Researcher: What is the target?

Modeller: It is a Sutterellaceae protein containing a molybdopterin-guanine dinucleotide biosynthesis protein B (MobB) domain. The site spans its N-terminal strand and nearby loops and helices.

Researcher: The target sequence is: MFLFGITGYSGSGKTTLNEKVVECLRALGYSVSCVKDAHHQVDLDTPGKDTYRYRVSGAEQVILRTPDRWALMEETPEGRKPLSEILRAMKPVDFVLLEGFKDDGDFPRIEVSRGPHKEAPLWTKRGDIVAVASDTPEGIPPGMSWLNLNEPRQVADFIVSLRDSWMKEKDNVKE

The starting design, a 77-residue helical minibinder, is: MRRRRRRDADDEEDDALLRFSLFLIRRAIRRFEEGLVSAEEAERQVTRSYDRVRAEDDGDEEAIRLYRRFLRLLRRR

Modelled complex:
């Protein structure tokens, strides 16, 4: 599975780009899954529903199965499940889009940038930013790949090219 | 406390994340050799991923080899 991230400051448009990139990768014939890291407590179930009632009653896990999907919720009162354990539980796919997980491991990330920022770009602070997606290439040094934020297919093609390089390096790393 | 090794080392997702760290190290070195990134930027990128490898597998031979190669490249003009 090829891991990649799309990151950026709040209000950058990263969620919209994430959705469009998934659509592009699917249209190219790839399987894609997404993993999101949330920093604050979020309830995934609906108050009053059976699954909510089971969870608040103290169930360690609640599983909902339907004709066309299923979901598992696991309570983790001792801390967040490690990214490696999450990945191990996932069905193999061509691409995994990770939203967040800023400190949970190395994988290539694309920074989304839109308009002026009061803080320095993430690519100046992080070694895992491999490209910047923005409206124009202004302010991006020659050594940093620029992607047109308004052309999601260009972003998807770049991600595919990274995976091809990553797969090729796997084949050549023998000794 | 002993960690029980799984039946096949290829089943460990830690090995998958290690591959990404090595990929990023190699990419940073290649881009430095091609003159696409500064020495300061290349050092930041290599060191970040090298430290992550060490956290997962202190003594990974490929990572050590790549890091030593990078240090030699930095010493060249």
């Amino acid at each position: 599975m090829f891991l990649f991230g799309i990151t950026g400051y709040s209000g950058s448009g990263k969620t919209t780009l994430n959705e469009k990139v998934v659509e592009c990768l699917r249209a190219l014939g790839y399987s894609v899954s997404c993993v999101k890291d949330a920093h604050h407590q979020v309830d995934l179930d609906t108050p009053g529903k059976d699954t909510y009632r089971y969870r608040v009653s103290g169930a360690e896990q609640v599983i909902l199965r339907t004709p066309d999907r299923w979901a598992l919720m696991e309570e983790t009162p001792e801390g967040r499940k490690p990214l490696s354990e999450i990945l191990r539980a996932m069905k193999p796919v061509d691409f995994v889009l990770l939203e967040g997980f800023k400190d949970d491991g190395d994988f290539p990330r694309i920074e989304v940038s839109r308009g002026p920022h009061k803080e320095a770009p993430l690519w100046t602070k992080r070694g895992d930013i491999v490209a910047v997606a923005s409206d124009t290439p202004e302010g991006i040094p020659p050594g940093m790949s620029w992607l047109n934020l308004n052309e999601p297919r260009q972003v998807a093609d770049f991600i595919v090219s990274l995976r091809d390089s990553w797969m090729k390096e796997k084949d050549n790393v023998k000794e | 406390m002993r960690r029980r090794r799984r039946r096949d080392a290829d089943d460990e997702e830690d090995d998958a994340l290690l591959r990404f760290s090595l990929f990023l190290i190699r990419r940073a070195i290649r881009r430095f050799e091609e003159g696409l990134v500064s020495a300061e930027e290349a050092e930041r990128q290599v060191t970040r991923s090298y430290d992550r490898v060490r956290a997962e597998d202190d003594g990974d031979e490929e990572a050590i080899r790549l890091y030593r190669r990078f240090l030699r490249l930095l010493r060249r003009r």

Modeller: All structures and binding effects here are computed, not measured at the bench. Replacements are always in the binder, while Met1, Phe2, Leu3 and residues numbered above 77 belong to the target.

Researcher: What does R19N/R31L/E62M do?

Modeller: It is predicted to be deleterious. In helix 2, Asn19 loses arginine's packing on target Trp166, and Leu31 cannot donate the hydrogen bond to the Gly143 backbone. Position 62 makes no lasting contact either way. No single replacement can be blamed.

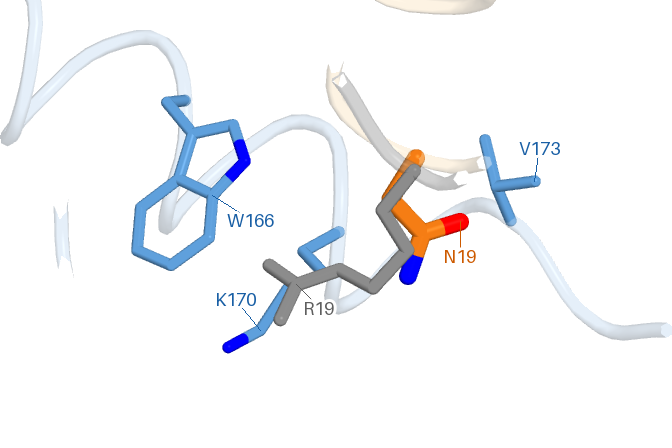
R19N near target Trp166 and Lys170, with the old side chain gray, the new one orange and target residues blue. In every panel, a dashed line is a polar contact in that particular model; some don't hold up in repeat predictions, and the text doesn't count them.

Researcher: And R48E, in helix 3?

Modeller: The prediction is neutral. Arg48 forms salt bridges with target Asp106 and Asp128 but sits near the like-charged Arg126. Glutamate gives up those bridges and hydrogen-bonds to the Gly127 backbone, apparently an even trade.

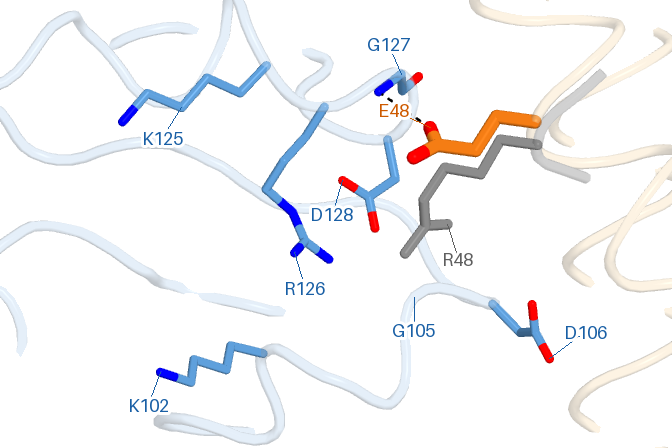
R48E near target Asp106, Arg126, Gly127 and Asp128.

Researcher: What about its neighbour, S49R?

Modeller: This candidate is expected to be a weaker binder. Serine's hydrogen bond to target Asp106 becomes a salt bridge, but binder Arg48 loses its packing on Asp128. The longer side chain may crowd this spot.

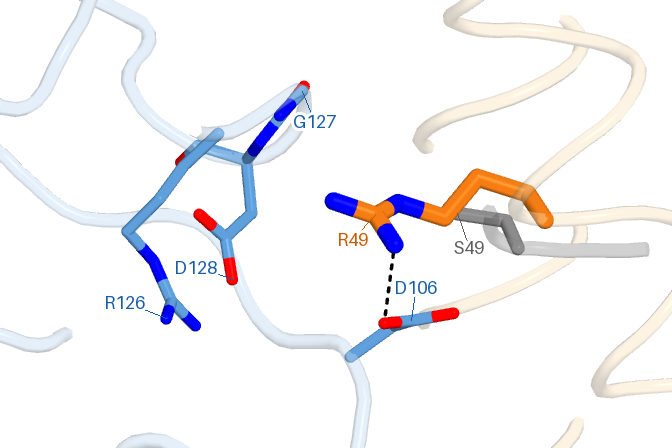
S49R near target Asp106 and Asp128.

Researcher: How does E13N/S21R/R52N fare?

Modeller: Together they are predicted to be neutral. Asn13, in helix 1, gains a hydrogen bond to the target's Ser84 backbone but leaves Leu87. Arg21 replaces serine's hydrogen bond to Asp106 with a salt bridge, while Arg48 loses its own. Asn52 bonds to Asp106 instead of the Asp103 backbone. Gains and losses seem to cancel.

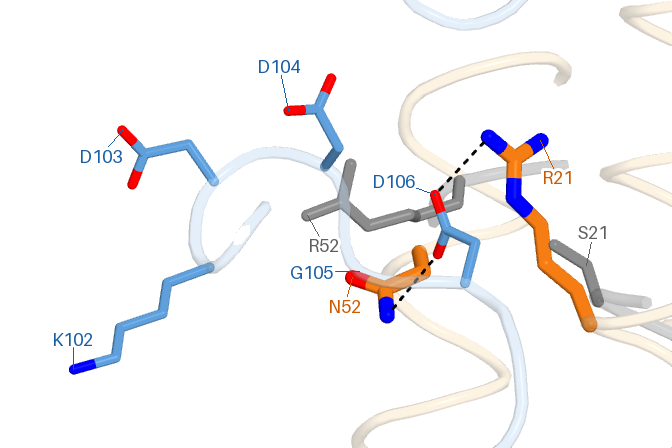
S21R and R52N near target Asp103 and Asp106.

Researcher: What happens with R27Q, in helix 2?

Modeller: A weaker binder is expected. Arg27 lies against target Val130 and hydrogen-bonds to its backbone. With glutamine, the binder has no reliable placement, so its contacts cannot be interpreted.

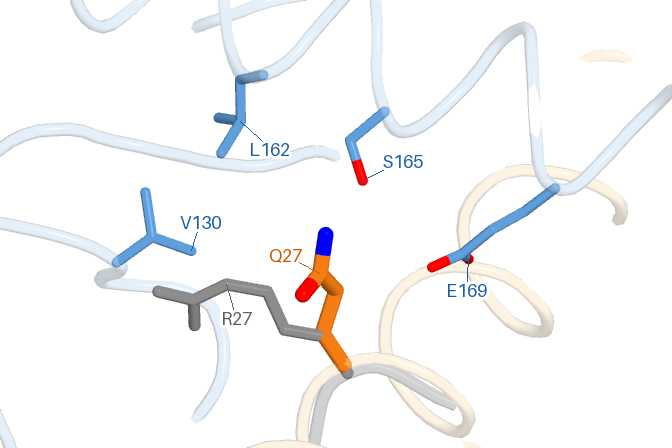
R27Q near target Val130, Leu162 and Glu169.

Researcher: And R48Q?

Modeller: It is predicted to be beneficial, and the working design adopts it. Arginine's salt bridges give way to hydrogen bonds with target Asp128 and the Gly127 backbone. An uncharged amide may suit this patch because arginine faces repulsion from Arg126, and glutamate would face it from the aspartates.

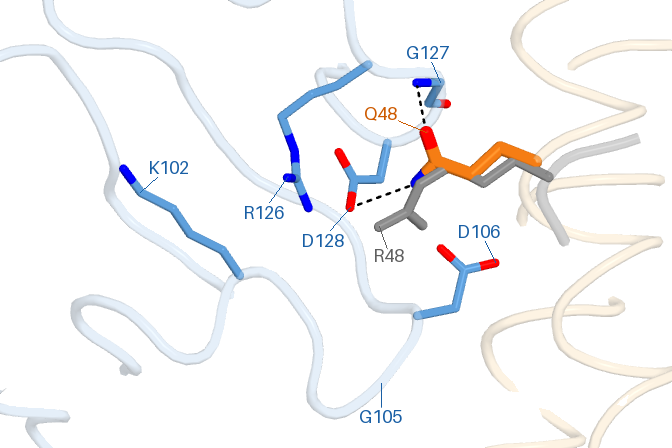
R48Q near target Asp106, Arg126, Gly127 and Asp128.

Researcher: What does R26Q/R27K/L36N do to that design?

Modeller: The combination is predicted to be deleterious, and the binder sits differently. Position 26 loses its marginal contact with target Glu169, and position 27 leaves Val130 for a salt bridge with Asp106. Loop residue 36 loses its backbone hydrogen bond to Gly143. Their separate effects are unresolved.

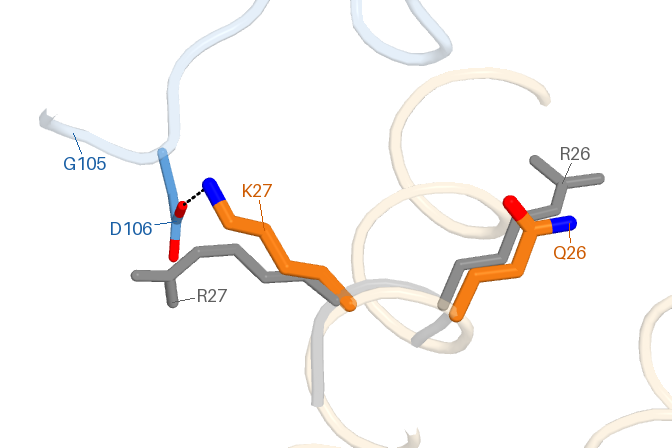
R26Q and R27K with target Gly105 and Asp106, the old binder overlaid on the new pose.

Researcher: How about R19V/L36D/R52N?

Modeller: That is expected to be a weaker binder. Val19 keeps target Trp166 but leaves Lys170, and Asp36 preserves the backbone bond to Gly143. Asn52 hydrogen-bonds to Asp106 instead of the Gly105 backbone, and escapes nearby positive charges. These contacts do not clearly explain the decline.

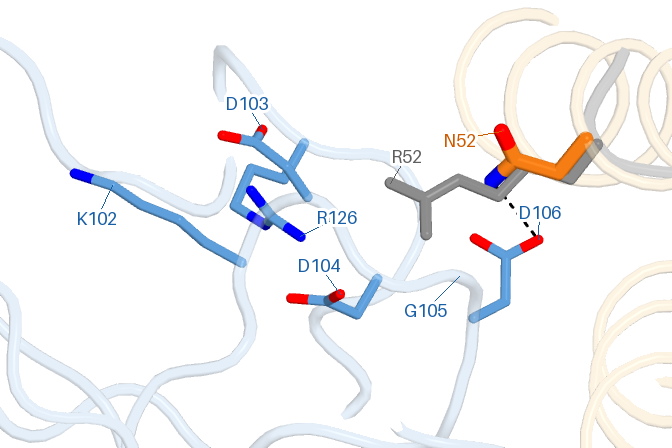
R52N near target Gly105, Asp106 and Arg126.

Researcher: And R19S alone?

Modeller: Serine is predicted to be neutral. Arginine rests on target Trp166 and Lys170, at the cost of like charge beside the lysine. Serine simply hydrogen-bonds to Trp166, so a long, positive side chain seems dispensable here.

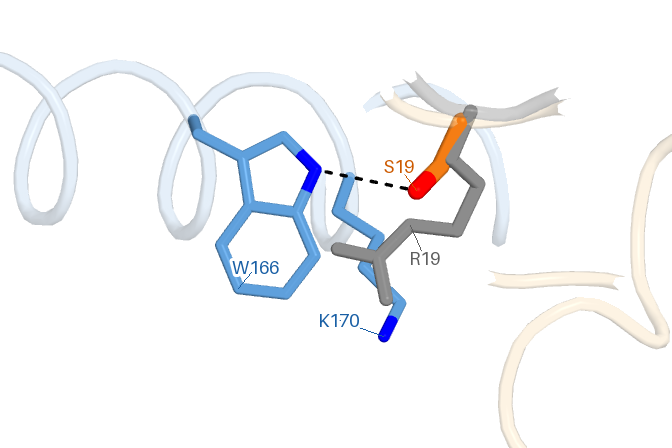
R19S near target Trp166 and Lys170.

Researcher: What comes of R19N/F20W/S21N?

Modeller: It is expected to be a much weaker binder, with no dependable pose. Beforehand, Arg19 touches target Trp166 and Lys170, Ser21 bonds to Asp106, and Phe20 nestles among Phe2, Leu3, Phe107, Pro108 and Trp166. Tryptophan may be too large for that pocket, but its effect is not isolated.

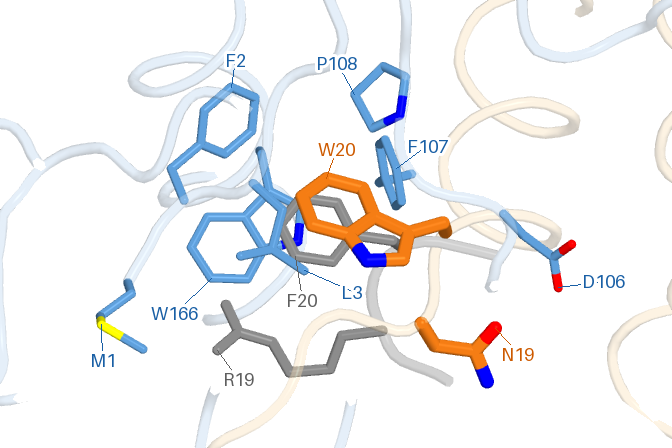
R19N and F20W near target Phe2, Leu3, Phe107, Pro108 and Trp166.

Researcher: What about A16L, in helix 2?

Modeller: A stronger binder is expected, so Leu16 joins the working design. Alanine makes no lasting contact, whereas leucine reaches target Leu3 and Trp166. Binder Leu17 also settles against Leu83, Ser84 and Leu87. The gain probably comes from burying more hydrophobic surface.

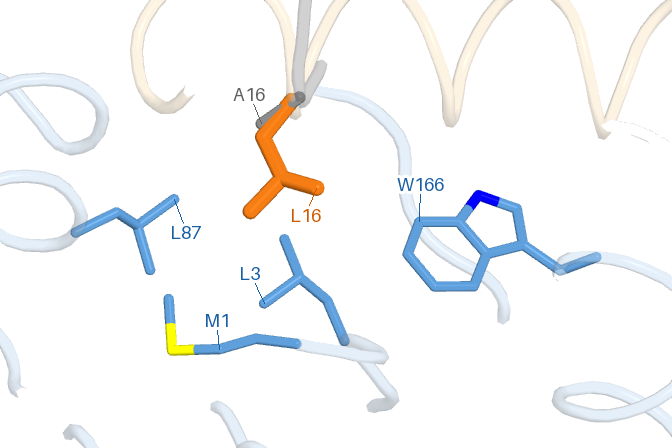
A16L near target Met1, Leu3, Leu87 and Trp166.

Researcher: And F20Q?

Modeller: Glutamine is predicted to be deleterious. It keeps target Phe2, Leu3 and Phe107 and adds a hydrogen bond to the Leu3 backbone, but loses Pro108 and Trp166. Binder Leu16 loses Trp166 too. The new bond apparently cannot make up for the ring's packing.

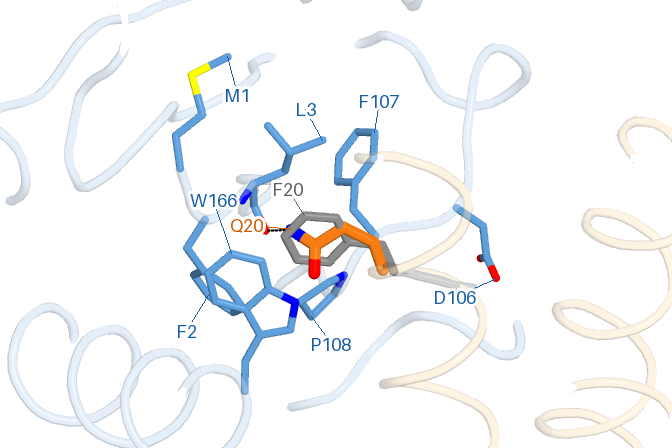
F20Q near target Phe2, Leu3, Phe107, Pro108 and Trp166.

Researcher: What does R27E do?

Modeller: It is predicted to be strongly deleterious. Packing on target Val130 disappears, and the new negative charge lies near Glu169. Binder Arg31 and Arg44 also lose their bonds to the Gly143 and Thr124 backbones. Repulsion and lost packing plausibly combine to unsettle the interface.

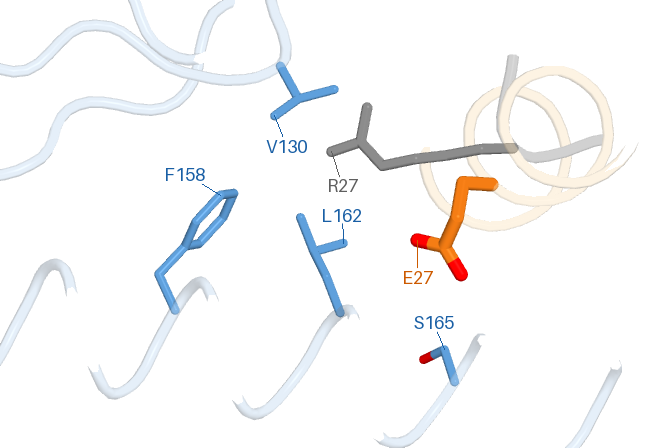
R27E near target Val130, Leu162 and Ser165.

Researcher: How does G59P, in a loop, fare?

Modeller: The predicted effect is neutral. Neither residue has a lasting target contact, which may explain the tolerance, although some contacts elsewhere drop out, including binder Ser49's bond to target Asp106.

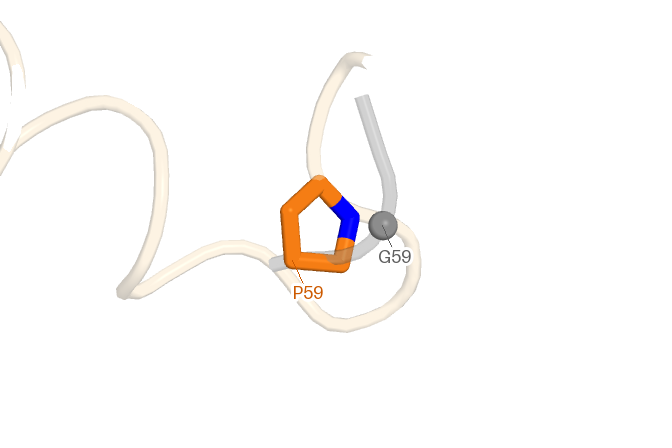
G59P, with no target residue close enough to draw.

Researcher: And F20H?

Modeller: Histidine is predicted to be neutral. Like glutamine, it loses target Pro108 and bonds to the Leu3 backbone, but it retains Trp166, while binder Phe23 picks up Pro108. This suggests that a flat ring of about phenylalanine's size suits the pocket, even a polar one.

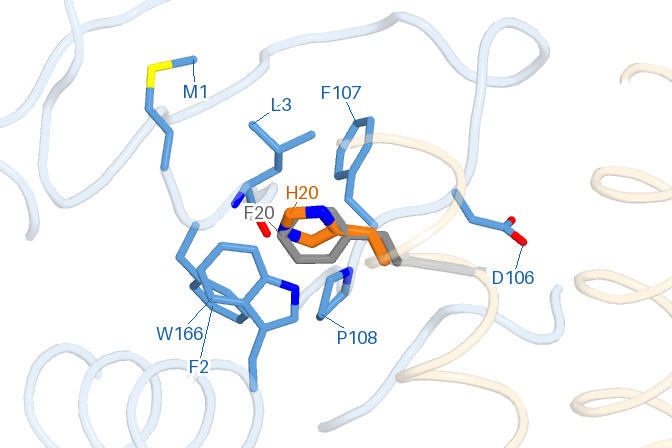
F20H near target Phe2, Leu3, Phe107, Pro108 and Trp166.

Researcher: What about V37I/E41Q/Q45A?

Modeller: This candidate is expected to be a stronger binder and becomes the working design. Loop residue 37 still rests on target Gly143, and position 45, in helix 3, on Gly127. Glu41 only grazes Trp123 and Pro141, whereas Gln41 can donate a hydrogen bond to the Pro142 backbone. That bond may help, but the credit belongs to the set.

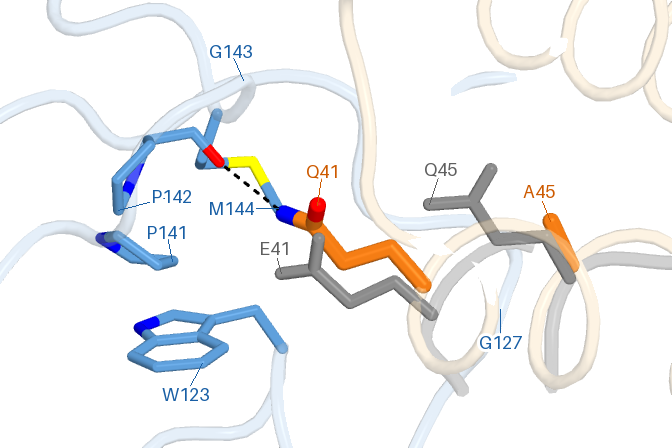
E41Q and Q45A near target Trp123, Gly127, Pro142 and Gly143.

Researcher: And R27D/Q41L/R65L?

Modeller: The set is predicted to be deleterious. Asp27 loses arginine's contacts with target Val130 and Leu162. Leu41 exchanges the Pro142 hydrogen bond for packing on Trp123 and Pro141, and position 65, in helix 4, stays off the interface. The other results at position 27 make aspartate a suspect, without proving it.

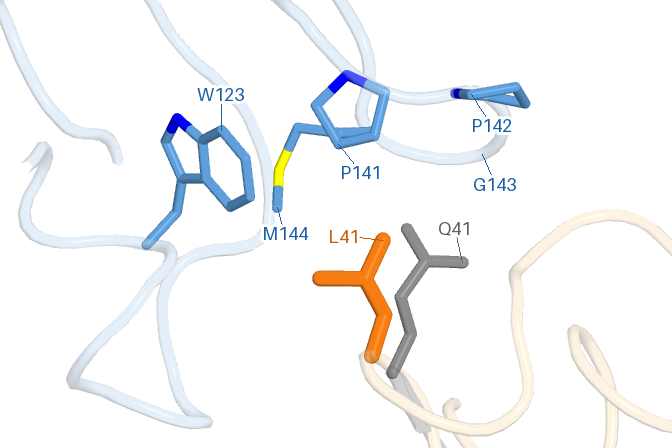
Q41L near target Trp123, Pro141 and Pro142.

Researcher: Which design is best overall?

Modeller: The one carrying A16L/V37I/E41Q/Q45A/R48Q. It is expected to be a much stronger binder than the starting design, and its interface is modelled with confidence.

Its sequence is: MRRRRRRDADDEEDDLLLRFSLFLIRRAIRRFEEGLISAEQAERAVTQSYDRVRAEDDGDEEAIRLYRRFLRLLRRR

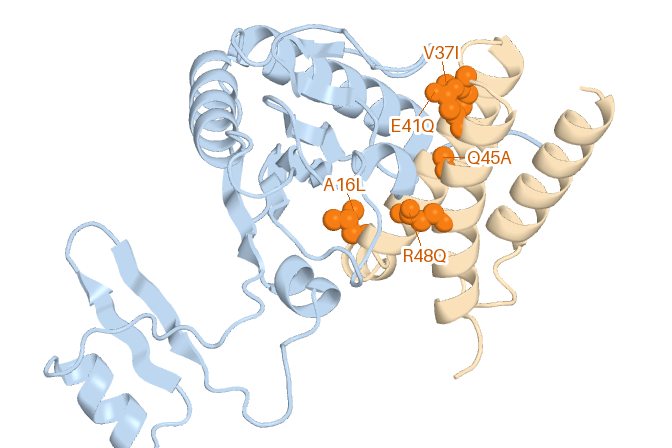
The final complex, with the target pale blue, the binder pale orange and side chains that differ from the start as orange spheres.

Researcher: So what does this target want from a binder?

Modeller: The predictions favor a hydrophobic face on helix 2. Leu16 covers target Leu3 and Trp166, and Phe20, or histidine, fills the adjoining pocket. Leu17, Phe23 and Leu24 extend that face, though no candidate varies them. Arginine is favored at 27, against target Val130 and Leu162.

On helix 3, they favor uncharged Gln48 and small Ser49 beside target Asp106 and Asp128. Ile37, Gln41 and Ala45 are favored as a group along the target's Gly127 and Gly143 loops, while positions 19 and 59 allow some change.

They argue against glutamine or negative charge at 27, glutamine and possibly tryptophan at 20, and arginine at 49. No candidate that adds a salt bridge to target Asp106 is predicted to bind more strongly.